Mutating an antibody Fv against Immunity protein 53

The target is Immunity protein 53 from Hyphomicrobiales, or possibly one domain of it: MDLRWSINLLEDGAVVTQDGEYLGTWGIDESDAIYEFTPDGAADPLLCSGFVKFLCDHIKQWHSQQQSGGA

The starting Fv, numbered sequentially along each chain: VH: QVQLVQSGAEVKKPGASVKLSCKASGFTSTNIVISWVRQAPGQGLEWMGEILLSEGMANYAQKFQGRVTITADTSTSTAYMELSSLRSEDTAVYYCARGIIVARGRGVVILSVYLESWGQGTLVTVSS VL: DIQMTQSPSSLSASVGDKVTITCHASQGISSLLAWYQQKPGKAPKPLIYAASSLQSGVPSRFSGGGSGADYTLTISSLQPEDFATYYCQQSSSDSYTFGQGTKVEIK

Backbone model:
Amino acid sequence: MDLRWSINLLEDGAVVTQDGEYLGTWGIDESDAIYEFTPDGAADPLLCSGFVKFLCDHIKQWHSQQQSGGA
Amino acid sequence: QVQLVQSGAEVKKPGASVKLSCKASGFTSTNIVISWVRQAPGQGLEWMGEILLSEGMANYAQKFQGRVTITADTSTSTAYMELSSLRSEDTAVYYCARGIIVARGRGVVILSVYLESWGQGTLVTVSS
Amino acid sequence: DIQMTQSPSSLSASVGDKVTITCHASQGISSLLAWYQQKPGKAPKPLIYAASSLQSGVPSRFSGGGSGADYTLTISSLQPEDFATYYCQQSSSDSYTFGQGTKVEIK
Repeated sequence: MDLRWSINLLEDGAVVTQDGEYLGTWGIDESDAIYEFTPDGAADPLLCSGFVKFLCDHIKQWHSQQQSGGA
Repeated sequence: QVQLVQSGAEVKKPGASVKLSCKASGFTSTNIVISWVRQAPGQGLEWMGEILLSEGMANYAQKFQGRVTITADTSTSTAYMELSSLRSEDTAVYYCARGIIVARGRGVVILSVYLESWGQGTLVTVSS
Repeated sequence: DIQMTQSPSSLSASVGDKVTITCHASQGISSLLAWYQQKPGKAPKPLIYAASSLQSGVPSRFSGGGSGADYTLTISSLQPEDFATYYCQQSSSDSYTFGQGTKVEIK
């Protein structure tokens, strides 16, 4: 499996980092217009975008904030 | 038709900042990806970063991280690029370009980006 | 960052010649590569995306090929209007990089 980006979307709905860390799931919303990310363990989508590329960018930013919260 | 109109030429001293604009017109929505690419005199092309206008989400090339800020005004369909701490080697023509994102699956979603439409370029000259 | 190296840096050719420009990536890029043409004083324009897909309006004498880390742009019969500099660009990572360019001069 070629995980070439910081955030990778797998066709099975998984979201993983370049190092293979599982972050949650992605999919398209009910309107078939918006891509959504649901963090692992969450009941509802947290992030969305009209482009899968920019959904990944939102997830990258969110994930980065999660890791820096221990300052 | 689709057009990217850039702001005019700038002359700056070392240590200053410059902020350039790129107005997108002729598009049917603000779901537009704008990249900034520069070209020093006699040199090649250098990608600086990108932004999705509708969301204001920006990404930067590592070389420019910390010196470049790309922003958007969705009400005017305009992207801005600000480069700080200017040096003489920042003298270049700065282009904005519309990115097209092509996604395809092969177990992992593969994301291809290419620059379909380009602005005319803005010359920034940094000299003492 | 993925380094992109074009060969040759420049070339001279006659109208009607077949011209081949190569682009080598420092790692495999899975055909996530575009080619651009730039004439002096003008913005670049796209020719090829996804390594081999011809942009709308681009003459059929232009073609792209390759895989893995090695890609080519071919002009099957060089025309006077093809006098330009050509750039490859990868989008296989979070950051995009261009080759250094290949200047094509008409004899």

All structures and binding effects here are model predictions, so experiments might show something different.

Problem: With the starting design as the parent, what happens when heavy-chain Ile101 in CDR-H3 is mutated to Lys?

Solution: The candidate ranks worse. Ile101 packs against the target's Phe51, Lys53 and Phe54. A positive charge probably suits neither the aromatic rings nor the neighboring lysine, although the candidate cannot be placed reliably enough to check.

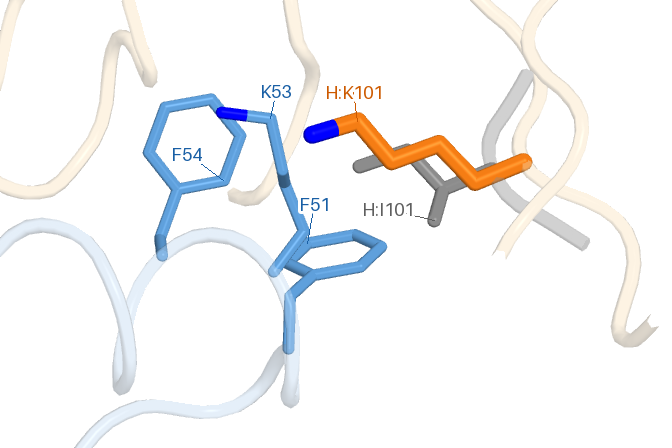
Heavy-chain Ile101 to Lys, overlaid on the parent's pose by target Phe51, Lys53 and Phe54, with the old side chain gray, the new one orange and the target's residues blue. Only one of the repeated predictions is pictured each time, with dashes for its possible hydrogen bonds; the text follows the consensus of the predictions, so the two can differ.

Problem: How does heavy-chain Ile101 to Phe fare?

Solution: It ranks about level with the parent, so Ile stays. Keeping the position hydrophobic may be why Phe does better than Lys, but this pose is also uncertain and its contacts are unknown.

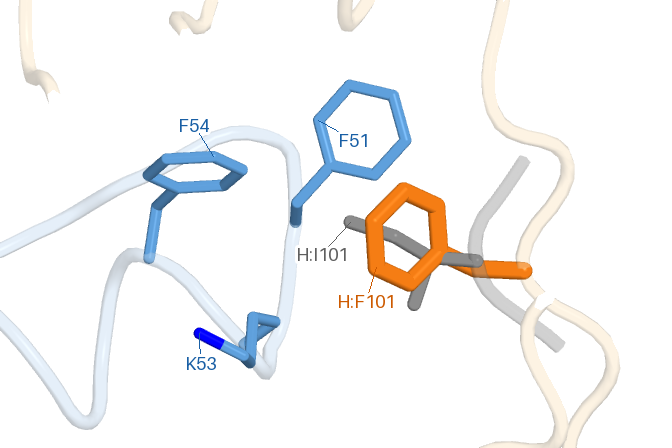
Heavy-chain Ile101 to Phe, with target Phe51, Lys53 and Phe54.

Problem: What does light-chain Ser93 to Phe do in CDR-L3?

Solution: The mutation is computed to be roughly neutral and is not kept. Ser93 only grazes the target's Trp5, whereas Phe packs against Trp5, Ile7 and Cys56. Meanwhile light-chain Ser92 loses its hydrogen bond to target Arg4, which may cancel the gain.

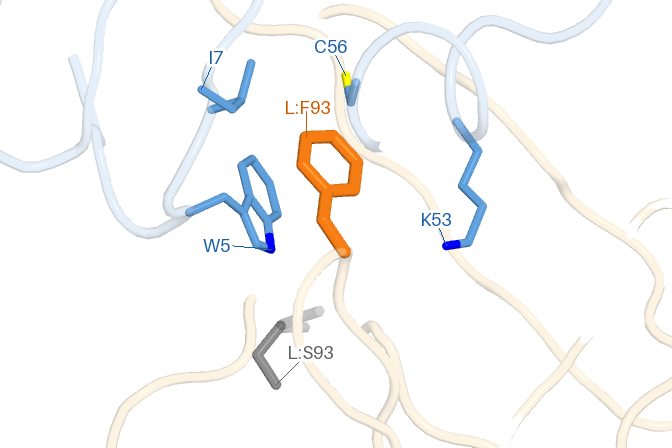
Light-chain Ser93 to Phe, with the parent overlaid on the new pose, near target Trp5, Ile7, Lys53 and Cys56.

Problem: What follows from heavy-chain Leu111 to Phe in CDR-H3?

Solution: This candidate ranks far better and becomes the parent. Leu packs only against the target's Lys53, while Phe also reaches Trp5, Val52 and Cys56. The broad ring seems to fill a largely hydrophobic site between the target's N-terminal segment and its helix, outweighing the contact that heavy-chain Ile101 loses with target Phe51.

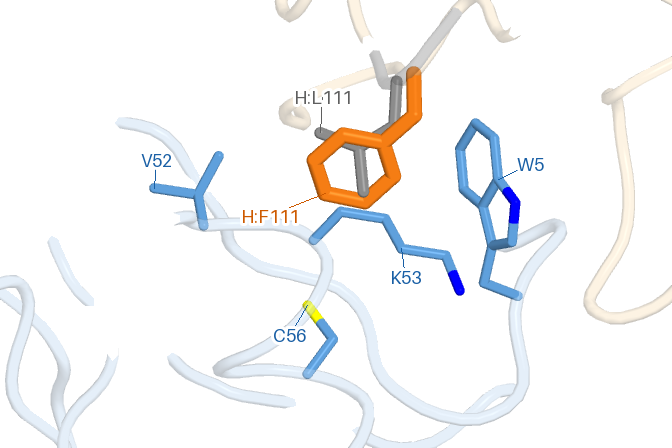
Heavy-chain Leu111 to Phe, with target Trp5, Val52, Lys53 and Cys56.

Problem: In CDR-H2, what is the effect of heavy-chain Leu52 to Met?

Solution: It is computed to be unfavorable, and Leu stays. Both residues pack against the target's Phe51 and Phe54, so the contacts do not explain the difference. Perhaps branched Leu fits these rings more snugly than flexible Met.

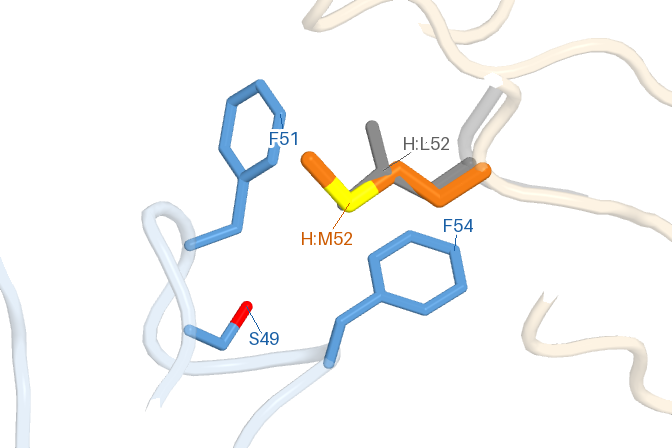
Heavy-chain Leu52 to Met, with target Ser49, Phe51 and Phe54.

Problem: Where does heavy-chain Val109 to Asp, in CDR-H3, leave the design?

Solution: It ranks far worse and is discarded. Val109 makes a backbone-to-backbone hydrogen bond with the target's Leu9 and packs against Leu9 and Trp26. Asp merely brushes Trp5 and Leu9. Its neighbors let go too: heavy-chain Gly107 loses its backbone pairing with target Glu11, and Val108 leaves target Met1 and Leu10. A carboxylate is costly to bury, and it probably pulls this stretch of loop off the target's strand.

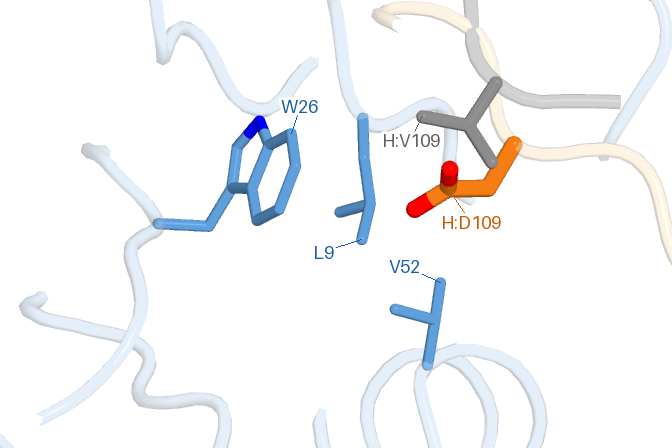
Heavy-chain Val109 to Asp, with target Leu9, Trp26 and Val52.

Problem: With heavy-chain Phe111 now in the parent, how does light-chain Ser93 to Phe fare?

Solution: This time it ranks worse, so Ser stays. Ser93 lightly touches the target's Arg4 and Trp5, and the new ring packs only on Arg4. Light-chain Leu32 loses target Trp5, Ser92 its hydrogen bond to Arg4, and Asp94 its bond to the Ser6 backbone. Phe111 now covers the Trp5 and Cys56 surface that this ring used earlier, so the two probably compete for space.

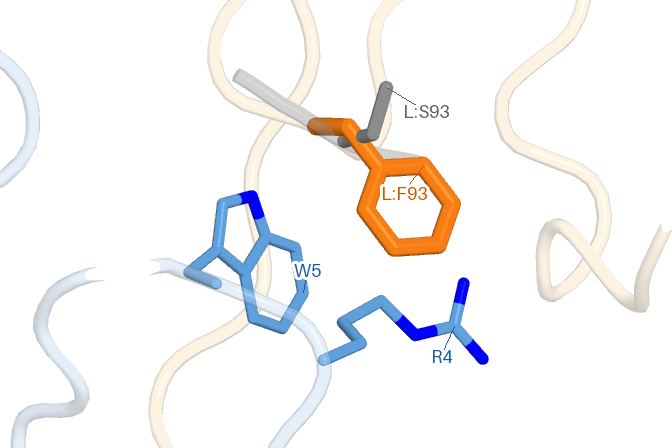
Light-chain Ser93 to Phe, with target Arg4 and Trp5.

Problem: What comes of heavy-chain Glu50 to Tyr in CDR-H2?

Solution: The ranking hardly moves, and Glu is retained. Glu50 forms a salt bridge with the target's Lys53 and packs on Phe54, but lies near the like charge of Asp57. Tyr hydrogen-bonds to both Lys53 and Asp57 and packs against Phe54 and Asp57. New contacts and relief from repulsion appear to balance the lost salt bridge.

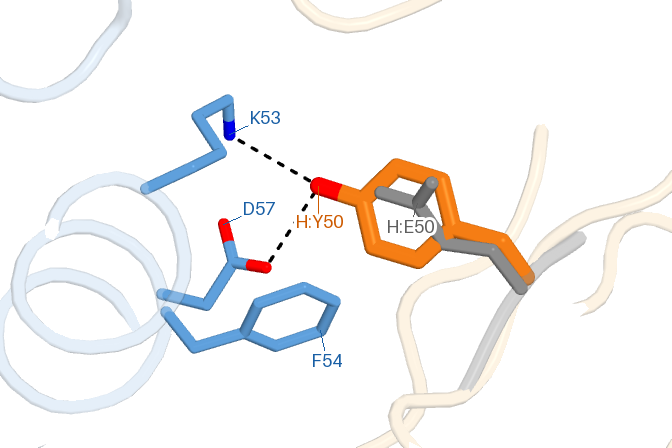
Heavy-chain Glu50 to Tyr, with target Lys53, Phe54 and Asp57.

Problem: How does light-chain Tyr96 to Glu, in CDR-L3, compare with the parent?

Solution: The mutation is computed to be unfavorable and is dropped. Tyr96 makes only glancing contact with the target's Lys53. Glu could in principle pair with that lysine, but it holds no lasting contact with the target. Packing shifts nearby, with target Val52 passing from heavy-chain Phe111 to Val109, so Tyr may help mainly by supporting the binder's own loops.

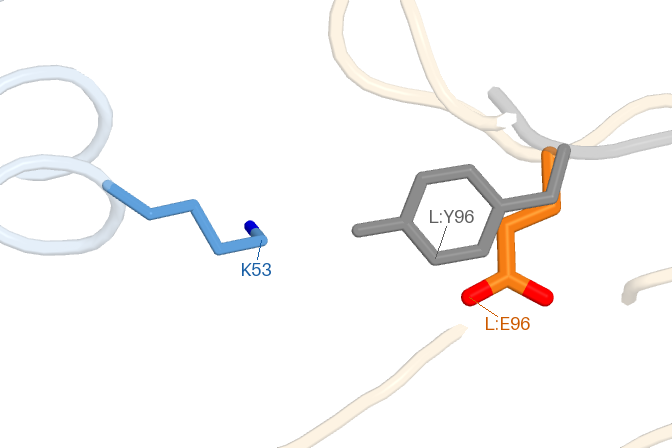
Light-chain Tyr96 to Glu, with target Lys53.

Problem: What does light-chain Ser30 to Thr do in CDR-L1?

Solution: The candidate ranks about the same, and the parent stands. Thr keeps the hydrogen bond that Ser makes to the target's Arg4 and adds packing against it, while the backbone of light-chain Gly28 loses its bond to that arginine. It looks like an even exchange.

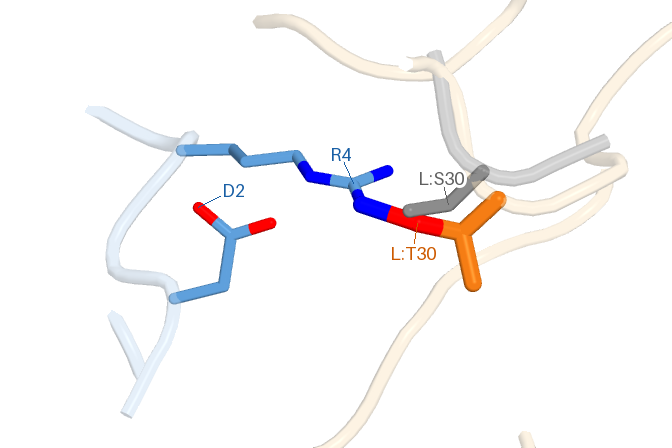
Light-chain Ser30 to Thr, with target Asp2 and Arg4.

Problem: What about light-chain Tyr96 to Phe?

Solution: Phe ranks worse, and Tyr stays. Either ring only skims the target's Lys53, and heavy-chain Met57 and Val113 even gain contacts, so the interface does not account for the result. Since Glu and Phe both fall short, the ring and its hydroxyl may be needed together, perhaps within the Fv.

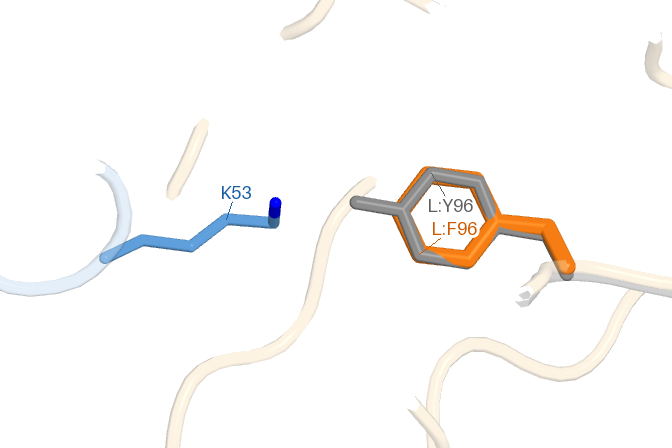
Light-chain Tyr96 to Phe, with target Lys53.

Problem: What happens with light-chain Asp94 to Ala in CDR-L3?

Solution: It is computed to be strongly unfavorable, so Asp remains. Asp94 packs against the target's Ser6, hydrogen-bonds to its side chain and backbone, and forms a salt bridge with Lys60. A methyl group cannot supply those polar bonds. The candidate has no dependable pose, but losing this anchor is the likely cause.

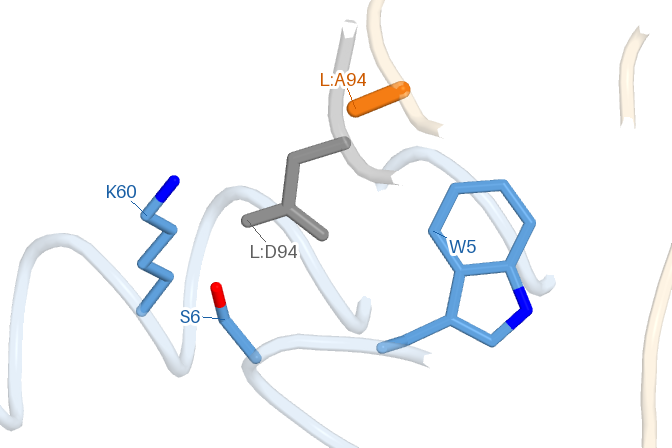
Light-chain Asp94 to Ala, with target Trp5, Ser6 and Lys60.

Problem: How does heavy-chain Gly105 to Ile, in CDR-H3, affect the design?

Solution: The mutation is computed to be favorable and is carried into the parent. Gly scarcely reaches the target's Glu11, whereas Ile packs against it, and heavy-chain Val108 gains contact with target Asn8. Even a glutamate offers methylene groups to pack on, and replacing glycine may also stiffen this long loop.

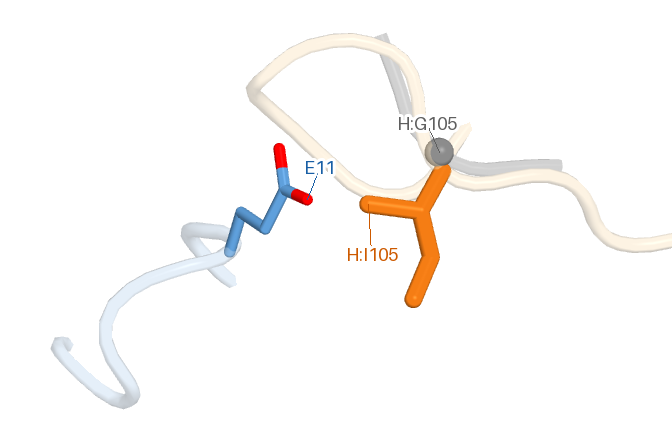
Heavy-chain Gly105 to Ile, with target Glu11.

Problem: What is the result of heavy-chain Glu50 to Asp?

Solution: The candidate ranks worse and is set aside. Like Glu, Asp pairs with the target's Lys53, packs on Phe54 and sits near Asp57. Elsewhere, however, heavy-chain Phe111 loses target Val52 and Cys56, and Val108 loses Asn8. The shorter side chain may keep its salt bridge only by shifting the interface. As Tyr is tolerated, reach seems to matter more here than charge.

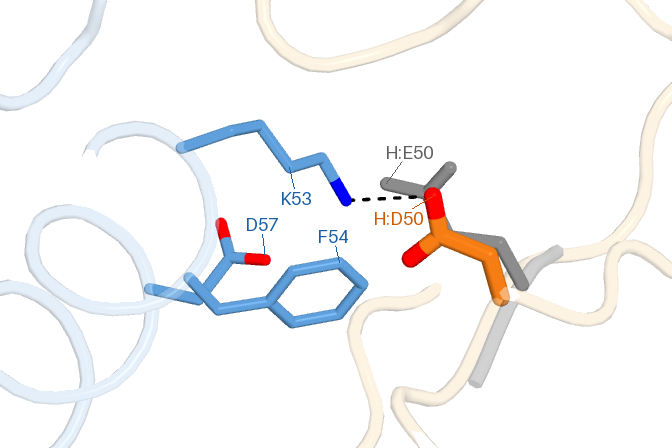
Heavy-chain Glu50 to Asp, with target Lys53, Phe54 and Asp57.

Problem: In CDR-H1, what does heavy-chain Val33 to Ile do?

Solution: It is computed to make little difference, so Val stays. Both residues pack against the target's Phe51 and Phe54. Heavy-chain Asn59 gains a hydrogen bond to target Asp57, while Phe111 loses Val52 amid other packing shifts. The extra carbon apparently fits without bringing a net benefit.

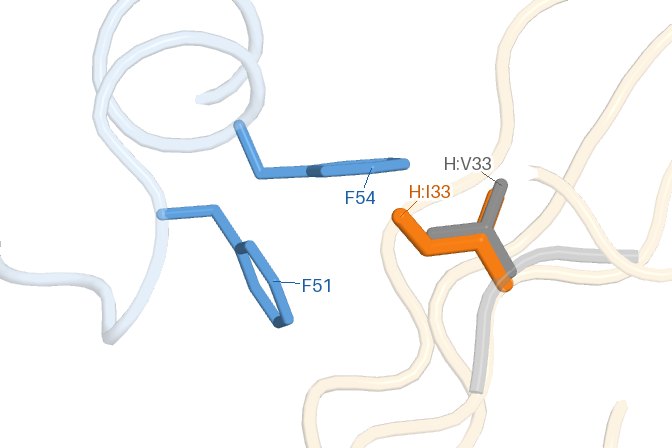
Heavy-chain Val33 to Ile, with target Phe51 and Phe54.

Problem: How does heavy-chain Ile110 to Glu fare in CDR-H3?

Solution: It ranks better, making this candidate the parent. Glu packs against the target's Trp5 just as Ile does, while heavy-chain Val108 loses target Asn8 and light-chain Ser30 loses its hydrogen bond to Arg4. These contacts do not explain the gain. Attraction to nearby Arg4 is possible, though no salt bridge appears.

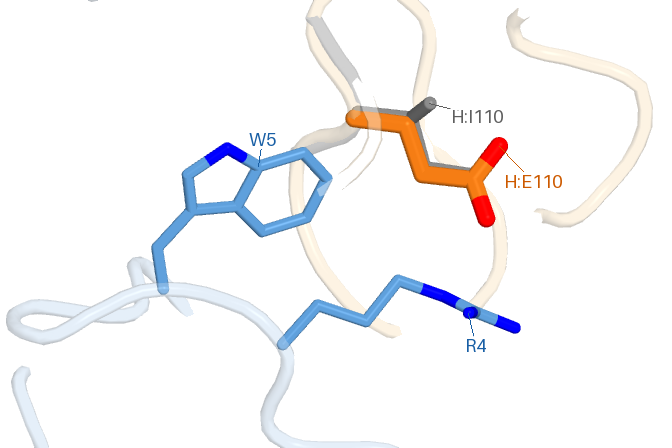
Heavy-chain Ile110 to Glu, with target Arg4 and Trp5.

Problem: What happens if this parent takes heavy-chain Phe111 back to Leu?

Solution: The reversal is computed to be unfavorable, and Phe is kept. Leu holds on to the target's Lys53 but gives up Trp5, Val52 and Cys56, and the backbone of light-chain Ser93 loses its hydrogen bond to Trp5. This supports the idea that the site needs the larger ring.

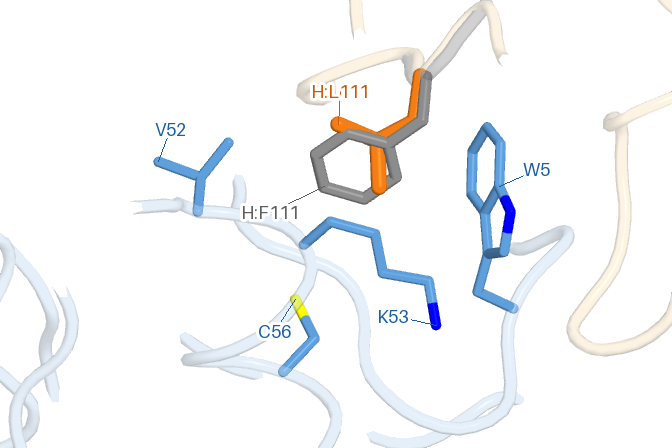
Heavy-chain Phe111 to Leu, with target Trp5, Val52, Lys53 and Cys56.

Problem: What does light-chain Ser93 to Trp do?

Solution: Trp ranks worse and is not adopted. The Ser93 backbone hydrogen-bonds to the target's Trp5, whereas the new residue packs on Arg4 instead. Light-chain Asp94 loses its packing on target Ser6, and Ser92 loses its hydrogen bond to Arg4, as it does whenever Phe is placed at 93. Bulk here seems to disturb the loop's polar contacts.

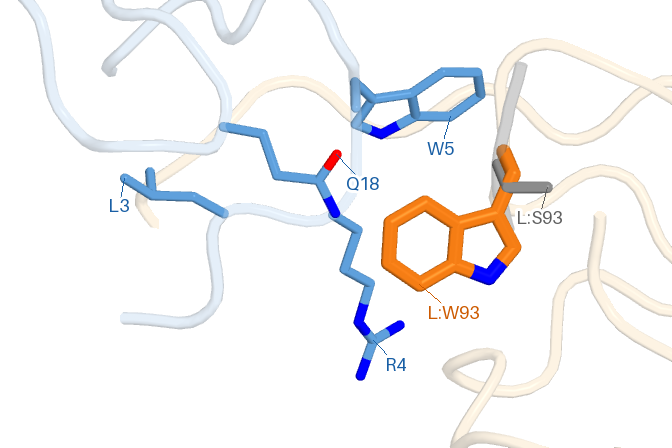
Light-chain Ser93 to Trp, with target Leu3, Arg4, Trp5 and Gln18.

The best design overall carries three heavy-chain mutations: Gly105 to Ile, Ile110 to Glu and Leu111 to Phe. It ranks far better than the start, and its interface is predicted with confidence.

Its sequence is: VH: QVQLVQSGAEVKKPGASVKLSCKASGFTSTNIVISWVRQAPGQGLEWMGEILLSEGMANYAQKFQGRVTITADTSTSTAYMELSSLRSEDTAVYYCARGIIVARIRGVVEFSVYLESWGQGTLVTVSS VL: DIQMTQSPSSLSASVGDKVTITCHASQGISSLLAWYQQKPGKAPKPLIYAASSLQSGVPSRFSGGGSGADYTLTISSLQPEDFATYYCQQSSSDSYTFGQGTKVEIK

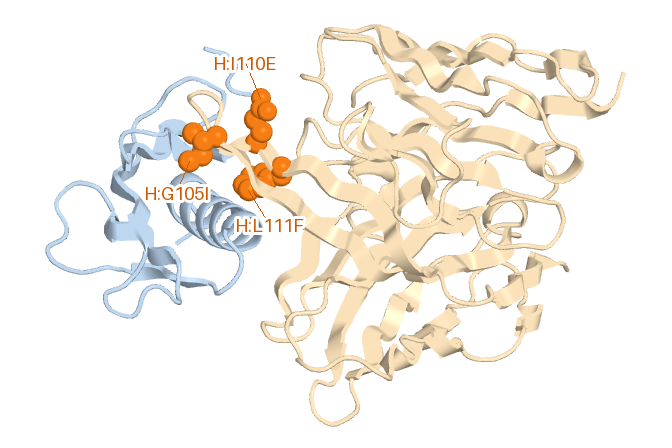
The final complex, with the target pale blue, the binder pale orange and the side chains that differ from the start shown as orange spheres.

What does this target want from a binder? The predictions favor an aromatic ring at heavy-chain 111, set among the target's Trp5, Val52, Lys53 and Cys56. Along the target's strand, they favor hydrophobic Val at heavy-chain 109, pairing with Leu9 and packing on Trp26, and Ile at 105 against Glu11. Glu is preferred to Ile at heavy-chain 110, for reasons that remain unclear. Around target Phe51 and Phe54, they favor hydrophobic heavy-chain residues: Val or Ile at 33, Leu at 52, and Ile at 101, where Phe ranks similarly but with an uncertain pose.

On the polar side, the predictions favor light-chain Asp94 against the target's Ser6 and Lys60, and a long side chain, Glu or Tyr, at heavy-chain 50 to reach Lys53. The light chain does best keeping Tyr at 96 and small Ser at 93, with either Ser or Thr at 30. The changes predicted to weaken binding, and so to avoid, include charge at heavy-chain 101 or 109, Met at heavy-chain 52, Asp at heavy-chain 50, loss of the light-chain 94 carboxylate, and a large ring at light-chain 93 once heavy-chain Phe111 is in place.